# Fitting a nanobody to a helical site on a monooxygenase

This site asks a binder to cover nonpolar side chains that lie right beside charged ones of both signs. Burying the nonpolar surface is generally favorable, but taking water away from a charge costs energy unless a partner replaces it. The target is an antibiotic biosynthesis monooxygenase from Chitinibacteraceae, and the binder is a nanobody.

Target sequence: MTSSTVAKPDIPAATQGAVFRVDQFVVPNAVLPAFMKQVRRIDALLHEMPGCEQNLVLTRAHDADTTRVLTLVQWQSQTAMVVARDFVQQIYAAEGFAPPAFIQQLGVVADFGVFGVA

Starting nanobody: EVQLLESGGGLVQPGGSLRLSCAASGRTSSRIVRGWFRQAPGKGREFVATIIVSDGSTYYGDSVKGRFTISRDNSKNTAYLQMNSLRAEDTAVYYCAAVSRVLDDDGDILLKLYWGQGTQVTVSS

Folding the sequences together gives this model.
């Protein structure tokens, strides 16, 4: 397994503009504050990265005991996104933080995605 | 509040060497990562190197691995980038960066990224 939490297929080779990283999570309500604290920490850092054009953290009820959280980050280019991803992995290393273990520990179901503009 | 100041840029011939310095002011105990990025004319900002303050672990972009070395001197609150075997494609404005832990209004710890103003490196015959 790579050190990256994102082992997804690359976006189409015809890269020409904005790339969107859109992740979705189903989060047990009992652990939502702990989950959201980490999301907000990383979201604030990404906002400062070169090429970050928009970042959003959105929520809605999923069922009685869980909340759906969506994070969206718009990058100027695939290069900007890759640079940010690699840099964030250095930050995780410095913090001793392992996102897959954290997600598993909290019982969060995650879906990671990279999107281009249609 | 953290301020970063780069120095050591300049004009150098291909194959030459330069050493960049990045002095940081402000709180030092909250700093967790120091790094270098660069931006060539007409291009986006590119990752060059990072060093983890606590254990000295280093990471490099593929285009500079083996030629550049990042280091730090925690007593001087300074990070360095030793650039050897310089090539024309290394011409860029080099920015130092630091990531620090900061408190928000609610007392929670956030990560804050700080940038220097940049120093020009030009590799030309």
């Amino acid at each position: 397994m790579t050190s990256s939490t994102v082992a997804k297929p690359d976006i189409p080779a015809a890269t020409q503009g904005a790339v969107f990283r859109v992740d979705q999570f189903v989060v047990p309500n009992a652990v939502l504050p702990a989950f959201m604290k980490q999301v907000r920490r990383i979201d604030a850092l990404l906002h400062e990265m070169p090429g970050c054009e928009q970042n959003l953290v959105l929520t809605r009820a999923h069922d009685a005991d869980t909340t759906r959280v969506l994070t969206l980050v718009q990058w100027q280019s695939q290069t900007a996104m890759v640079v940010a991803r690699d840099f964030v992995q250095q930050i995780y290393a410095a913090e001793g933080f392992a996102p897959p273990a954290f997600i598993q520990q909290l019982g969060v179901v995650a879906d990671f995605g990279v999107f281009g503009v249609a | 509040e953290v301020q970063l100041l780069e120095s050591g840029g300049g004009l150098v011939q291909p194959g030459g060497s330069l050493r960049l310095s990045c002095a940081a002011s402000g709180r030092t105990s909250s700093r967790i990562v120091r790094g270098w990025f660069r931006q060539a004319p007409g291009k986006g900002r590119e990752f060059v190197a990072t060093i983890i303050v606590s254990d000295g672990s280093t990471y490099y972009g593929d285009s500079v691995k083996g030629r550049f070395t990042i280091s730090r001197d925690n007593s001087k609150n300074t990070a360095y980038l030793q650039m050897n075997s310089l090539r024309a494609e290394d011409t860029a404005v080099y920015y130092c960066a630091a990531v620090s832990r900061v408190l928000d209004d609610d007392g929670d710890i956030l990560l804050k990224l700080y940038w220097g103003q940049g120093t020009q490196v030009t590799v030309s015959s």

Nothing here is measured: structures and outcomes alike are computed predictions. Numbering runs sequentially along each chain and does not follow an antibody scheme. All substitutions are in the binder, and each design is built from and compared with the best so far, called the working design.

## CDR3 and CDR1 against the helices

Applied to the starting binder, L111->E is predicted to be beneficial for binding. The CDR3 leucine rests against target R41 and L45. Glutamate keeps both contacts, forms a salt bridge with R41 and reaches target Y92 and E95. These gains plausibly outweigh the like charge of E95 nearby. This becomes the working design.

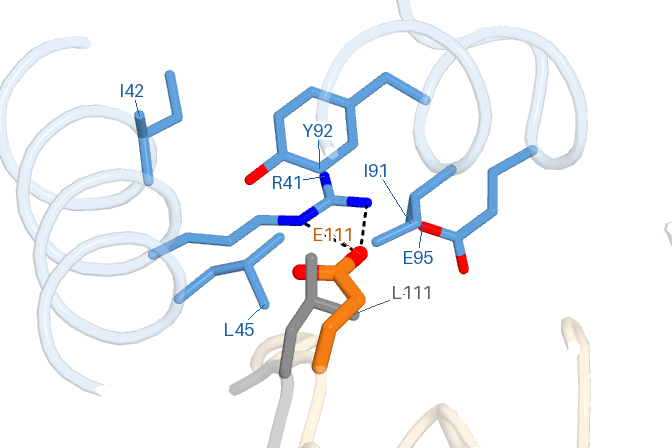
L111->E, with the old side chain gray, the new one orange, and target residues including R41, L45, Y92 and E95 blue. Each close-up shows one of several predicted models, with close polar atoms joined by dashes; a bond that most other predictions lack is treated as absent in the text.

Following I32->F/V33->T/D108->G, the target is expected to be bound far worse. In the working design, CDR1 residues I32 and V33 cover target E95, F87 and I91, while D108 in CDR3 pairs with target K37. The variant cannot be placed reliably, so added bulk, added polarity and the missing charge all remain suspects.

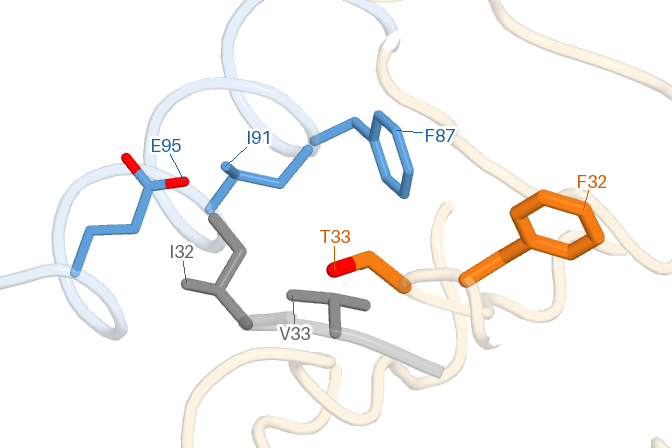
I32->F and V33->T beside target F87, I91 and E95.

After R101->K/D108->M/L113->G, the binder is predicted to bind far more loosely. Binder R101 and D108 form salt bridges with target E95 and K37, respectively, and L113 lies against target E48 and F87. Glycine removes that leucine's side chain and loosens the backbone, but without a dependable structure the loss cannot be assigned to it.

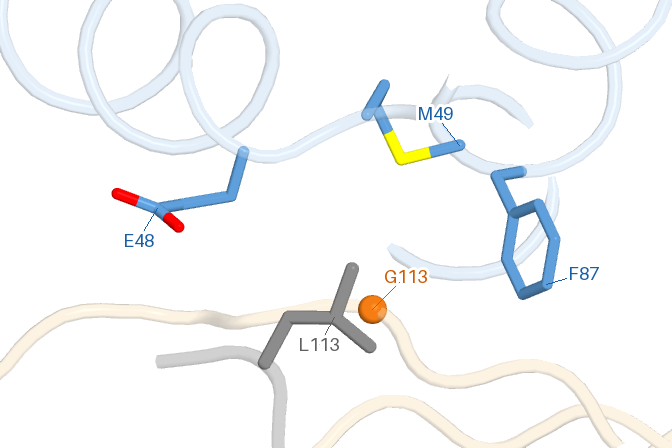
L113->G beside target E48, M49 and F87.

The next design, R101->P/I109->P/E111->W, is computed to bind more strongly than the working design. Tryptophan spans two target helices, touching R41, I42 and L45 on one and I91, Y92 and E95 on the other, and it hydrogen bonds to E95. Binder P109 keeps the contact with target R41 and adds K37, while P101 only grazes target E95.

The salt bridges from binder positions 101 and 111 are both gone, which suggests that broad packing and relief of a like-charge pairing can more than replace them. No substitution is isolated here, and all three carry forward.

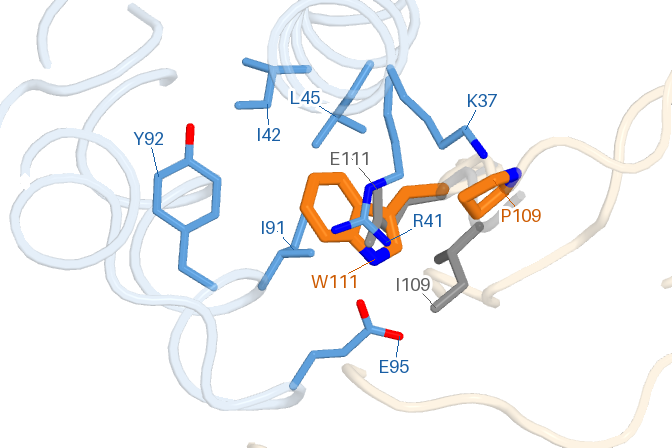
E111->W and I109->P among target K37, R41, L45, I91, Y92 and E95.

## The nonpolar center and its rim

I32->D/I52->L/L113->V is predicted to be neutral for binding, and is not kept. Aspartate gives up the contacts of binder I32 with target A94 and E95. In CDR2, L52 retains target A94 but loses A93, and the shorter V113 retains target E48 but loses F87 and the backbone hydrogen bond to E48. These positions seem to have some slack, unless the effects cancel.

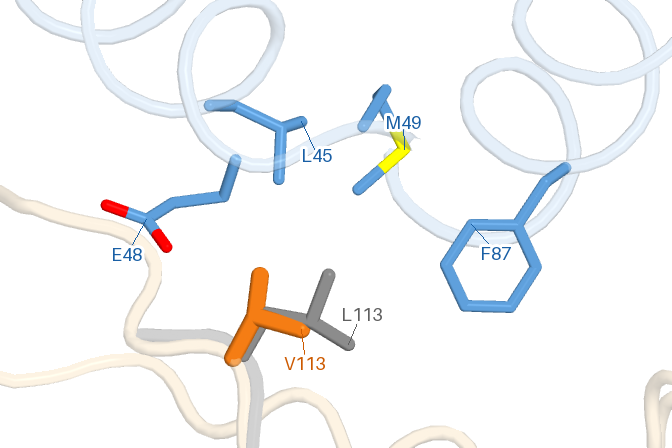
L113->V near target L45, E48, M49 and F87.

Following T50->F/Y59->N/V99->Y, modelled binding is far worse. Binder T50 and V99 both meet target F87, V99 also meets I91, and binder Y59 hydrogen bonds to target D86 and lies against Q90. Two new aromatic rings may overcrowd the space around F87, though no trustworthy complex emerges to show it.

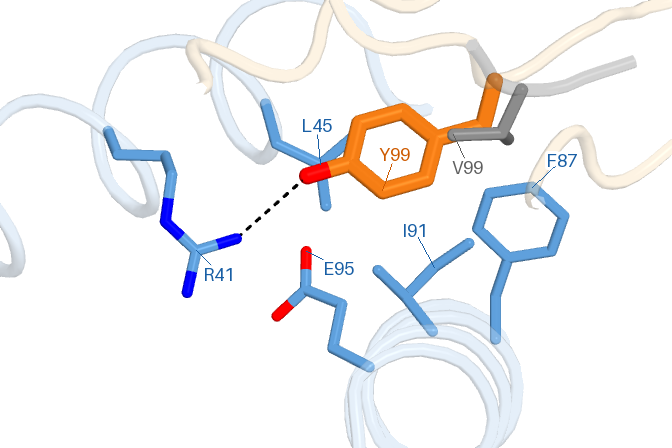
V99->Y among target R41, L45, F87, I91 and E95.

After P109->I/W111->L/K112->D, the binder is expected to hold far more loosely, and its placement is uncertain. Leucine has neither the reach nor the hydrogen bond donor of tryptophan, and binder P109, which touches target K37 and R41, is gone too. Binder K112 pairs with target E48, so aspartate there could turn attraction into repulsion.

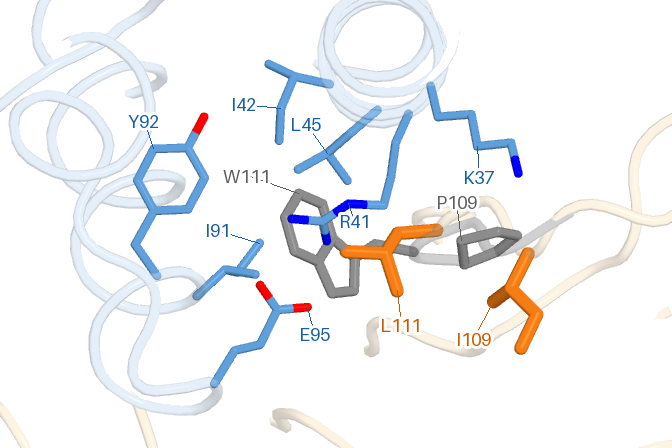
W111->L and P109->I among target K37, R41, L45, I91 and E95.

With D108->Y/W111->M/L113->Q, the binder is computed to bind far more weakly, with no settled position on the target. Binder D108 only brushes target K37 in the working design. That makes the likelier causes the loss of the ring between the helices and the arrival of a polar glutamine by target F87, though these cannot be separated.

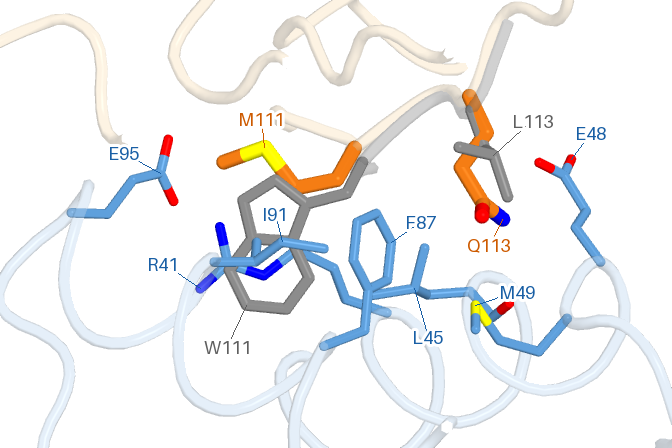
W111->M and L113->Q laid onto the earlier design's pose, near target R41, L45, E48, F87 and I91.

Applied to the working design, V99->Y/W111->Y/L113->F is predicted to be strongly detrimental, and gives no reliable binding mode. Binder V99 and L113 both border target F87 and both grow, so crowding is again plausible. Tyrosine may also be a poor stand-in for tryptophan, but this design does not test that alone.

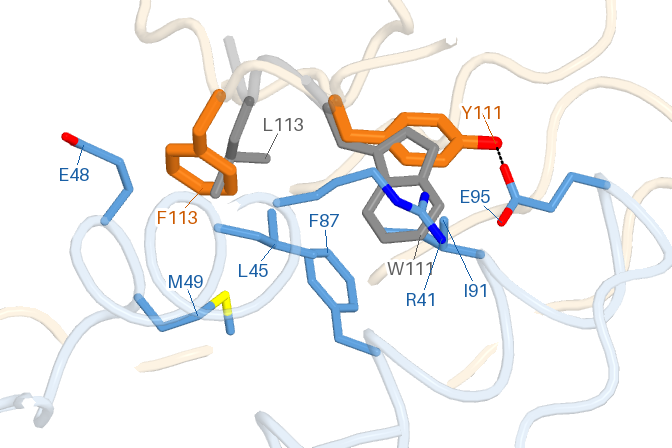
W111->Y and L113->F near target R41, L45, E48, F87 and I91.

Following P109->D, the target is expected to be bound about as well as before. Proline's packing against target K37 and R41 gives way to a salt bridge with K37, apparently an even trade on this basic rim. The working design keeps proline.

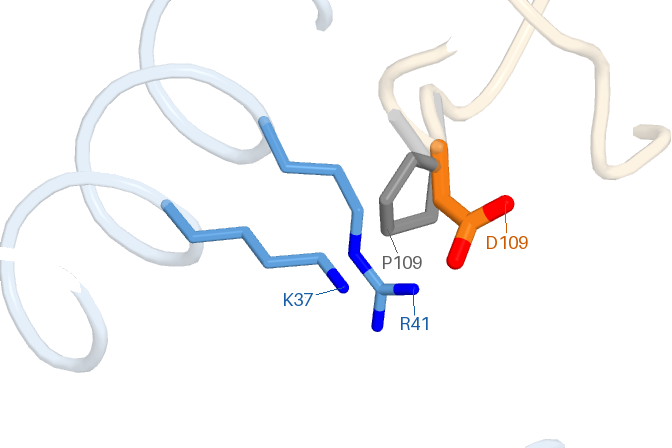
P109->D beside target K37 and R41.

## The CDR2 edge

After I52->L/Y59->P/L113->P, predicted binding is far looser and no convincing complex forms. Binder Y59 hydrogen bonds to target D86, and L113 does so to target E48 through its backbone. Proline lacks an amide hydrogen and restricts backbone shape, so the prolines are more suspect than I52->L, which also appears in a neutral design.

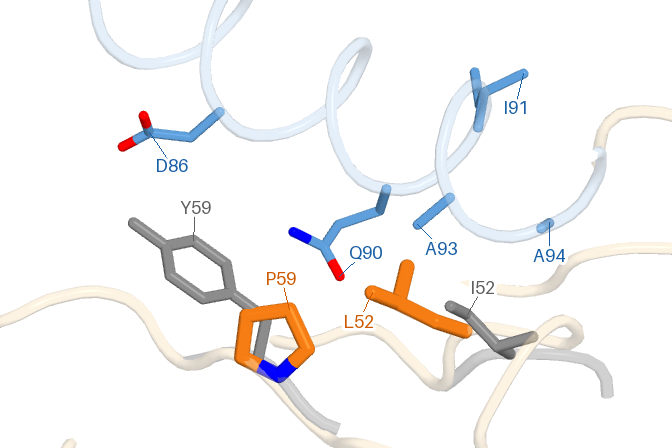
I52->L and Y59->P laid onto the earlier design's pose, near target D86, Q90, A93 and A94.

On its own, I52->D is computed to weaken binding. Isoleucine touches target A93 and A94, whereas aspartate touches only A94, and binder L110 picks up target R41. Leucine loses A93 too in the neutral design, so the cost more likely comes from setting a charge against a nonpolar patch.

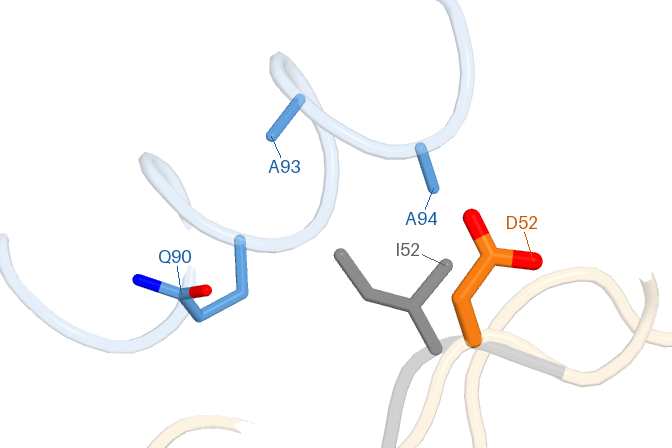
I52->D beside target Q90, A93 and A94.

R31->I/T50->R/D55->S is predicted to be beneficial for binding. Where threonine touches only target F87, arginine keeps that contact, extends along Q90 and forms a salt bridge with D86. Nearby, binder I52 shifts from target A93 and A94 to Q90, I32 trades target A94 for I91, and V33 gains target F87.

Binder positions 31 and 55 make no lasting target contact before or after. Arginine, with its nonpolar stem and charged tip, is therefore the natural explanation, although it is not isolated. All three substitutions enter the working design.

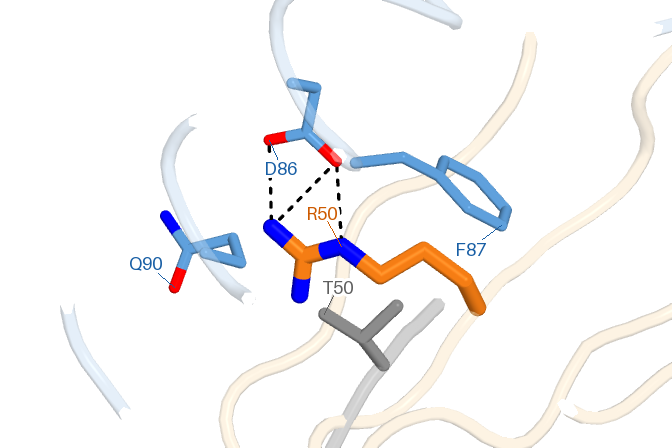
T50->R beside target D86, F87 and Q90.

## Across the CDR2 and CDR3 faces

Following V99->A/D108->E/P109->L, the target is expected to be bound far worse. Binder V99 now sits against target L45, F87 and I91, while D108 and P109 engage target K37 and R41. Alanine could leave a cavity where tyrosine may be too large, but the variant's placement is unresolved and the rim substitutions may contribute.

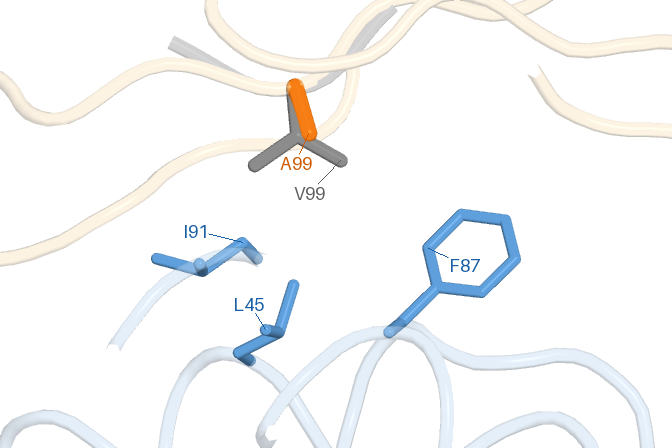
V99->A laid onto the earlier design's pose, near target L45, F87 and I91.

After I32->M/R50->L/P109->L, the binder is predicted to bind far more loosely. L50 still touches target F87 and Q90 but cannot pair with D86. Binder M32 swaps target I91 for A94, and L109 meets target R41 through a backbone hydrogen bond in place of packing. The missing salt bridge is a reasonable, unproven cause.

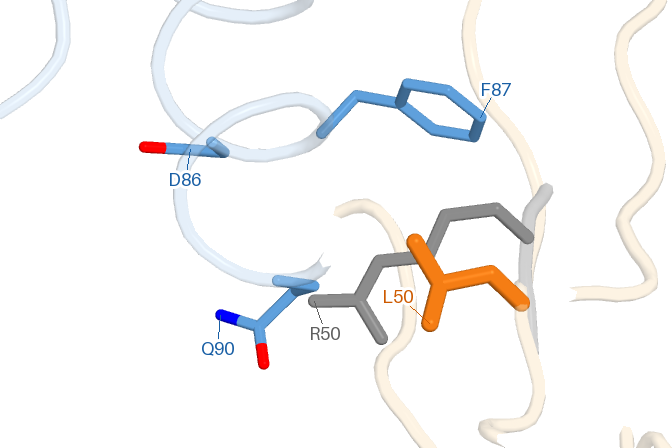
R50->L beside target D86, F87 and Q90.

The design with Y59->F/L110->N/L113->V is computed to bind far more weakly, and cannot be positioned with any certainty. Binder Y59 rests on target D86, L110 skims target R40, R41 and A44, and L113 contacts target E48 and M49. These contacts do not explain so large a drop, especially as L113->V is tolerated in an earlier combination.

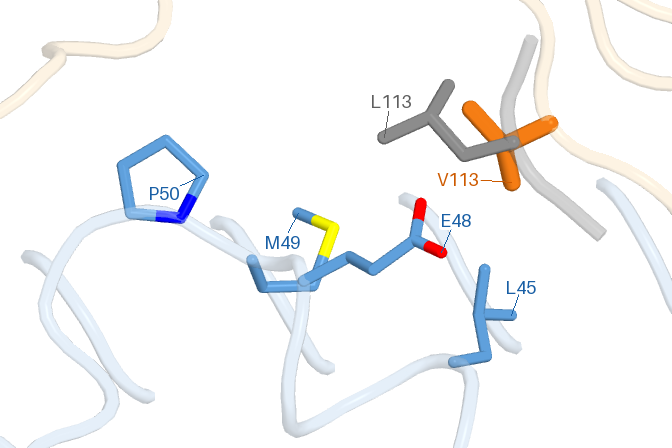
L113->V near target L45, E48, M49 and P50.

Applied to this binder, R50->T/P109->I/W111->L is predicted to be strongly detrimental. All three restore starting residues. T50 touches target F87 and hydrogen bonds to Q90 but loses D86. L111 keeps target R41, L45 and I91 but loses I42, Y92 and E95. Since I109 still meets target R41, the contacts point toward binder positions 50 and 111.

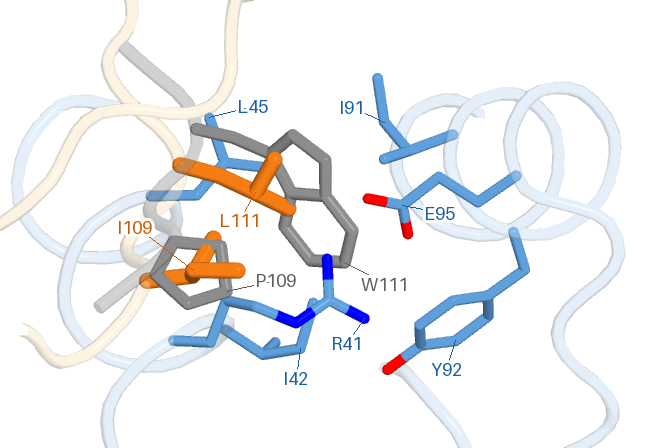
W111->L and P109->I among target R41, I42, L45, I91, Y92 and E95.

## The whole interface

The best design overall carries R31->I/T50->R/D55->S/R101->P/I109->P/L111->W and is predicted to bind far better than the start, in a confidently modelled complex.

Final sequence: EVQLLESGGGLVQPGGSLRLSCAASGRTSSIIVRGWFRQAPGKGREFVARIIVSSGSTYYGDSVKGRFTISRDNSKNTAYLQMNSLRAEDTAVYYCAAVSPVLDDDGDPLWKLYWGQGTQVTVSS

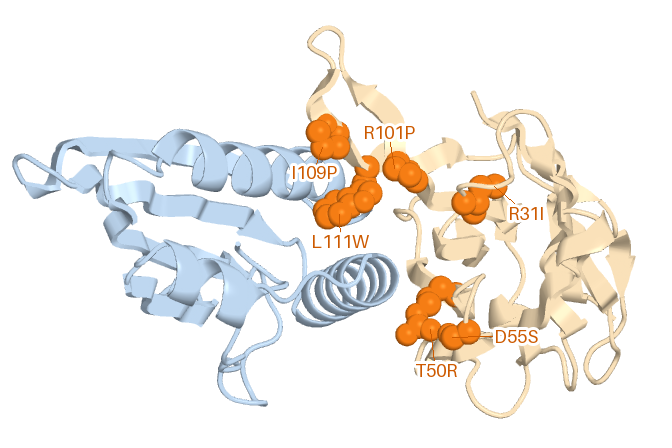
The final complex, with the target pale blue, the binder pale orange and the side chains that differ from the start as orange spheres.

The predictions favor side chains that cover nonpolar surface and also satisfy a neighboring charge. At binder position 111 that means tryptophan, bridging the helices and hydrogen bonding to target E95. At position 50 it means arginine, lying across target F87 to reach D86. Both conclusions rest on combined substitutions.

Around them, the favored binder keeps compact nonpolar V33 and V99 against target F87 and I91, an aliphatic residue at 113 and a nonpolar one at 52. Its framework F37, F47 and W115 cover the patch formed by target P50, V83 and F87. Position 109 accepts either proline or aspartate beside the basic rim.

The predictions argue against aspartate at binder position 52, and against combinations that replace W111 or R50, resize V99, or put glycine or proline at 113.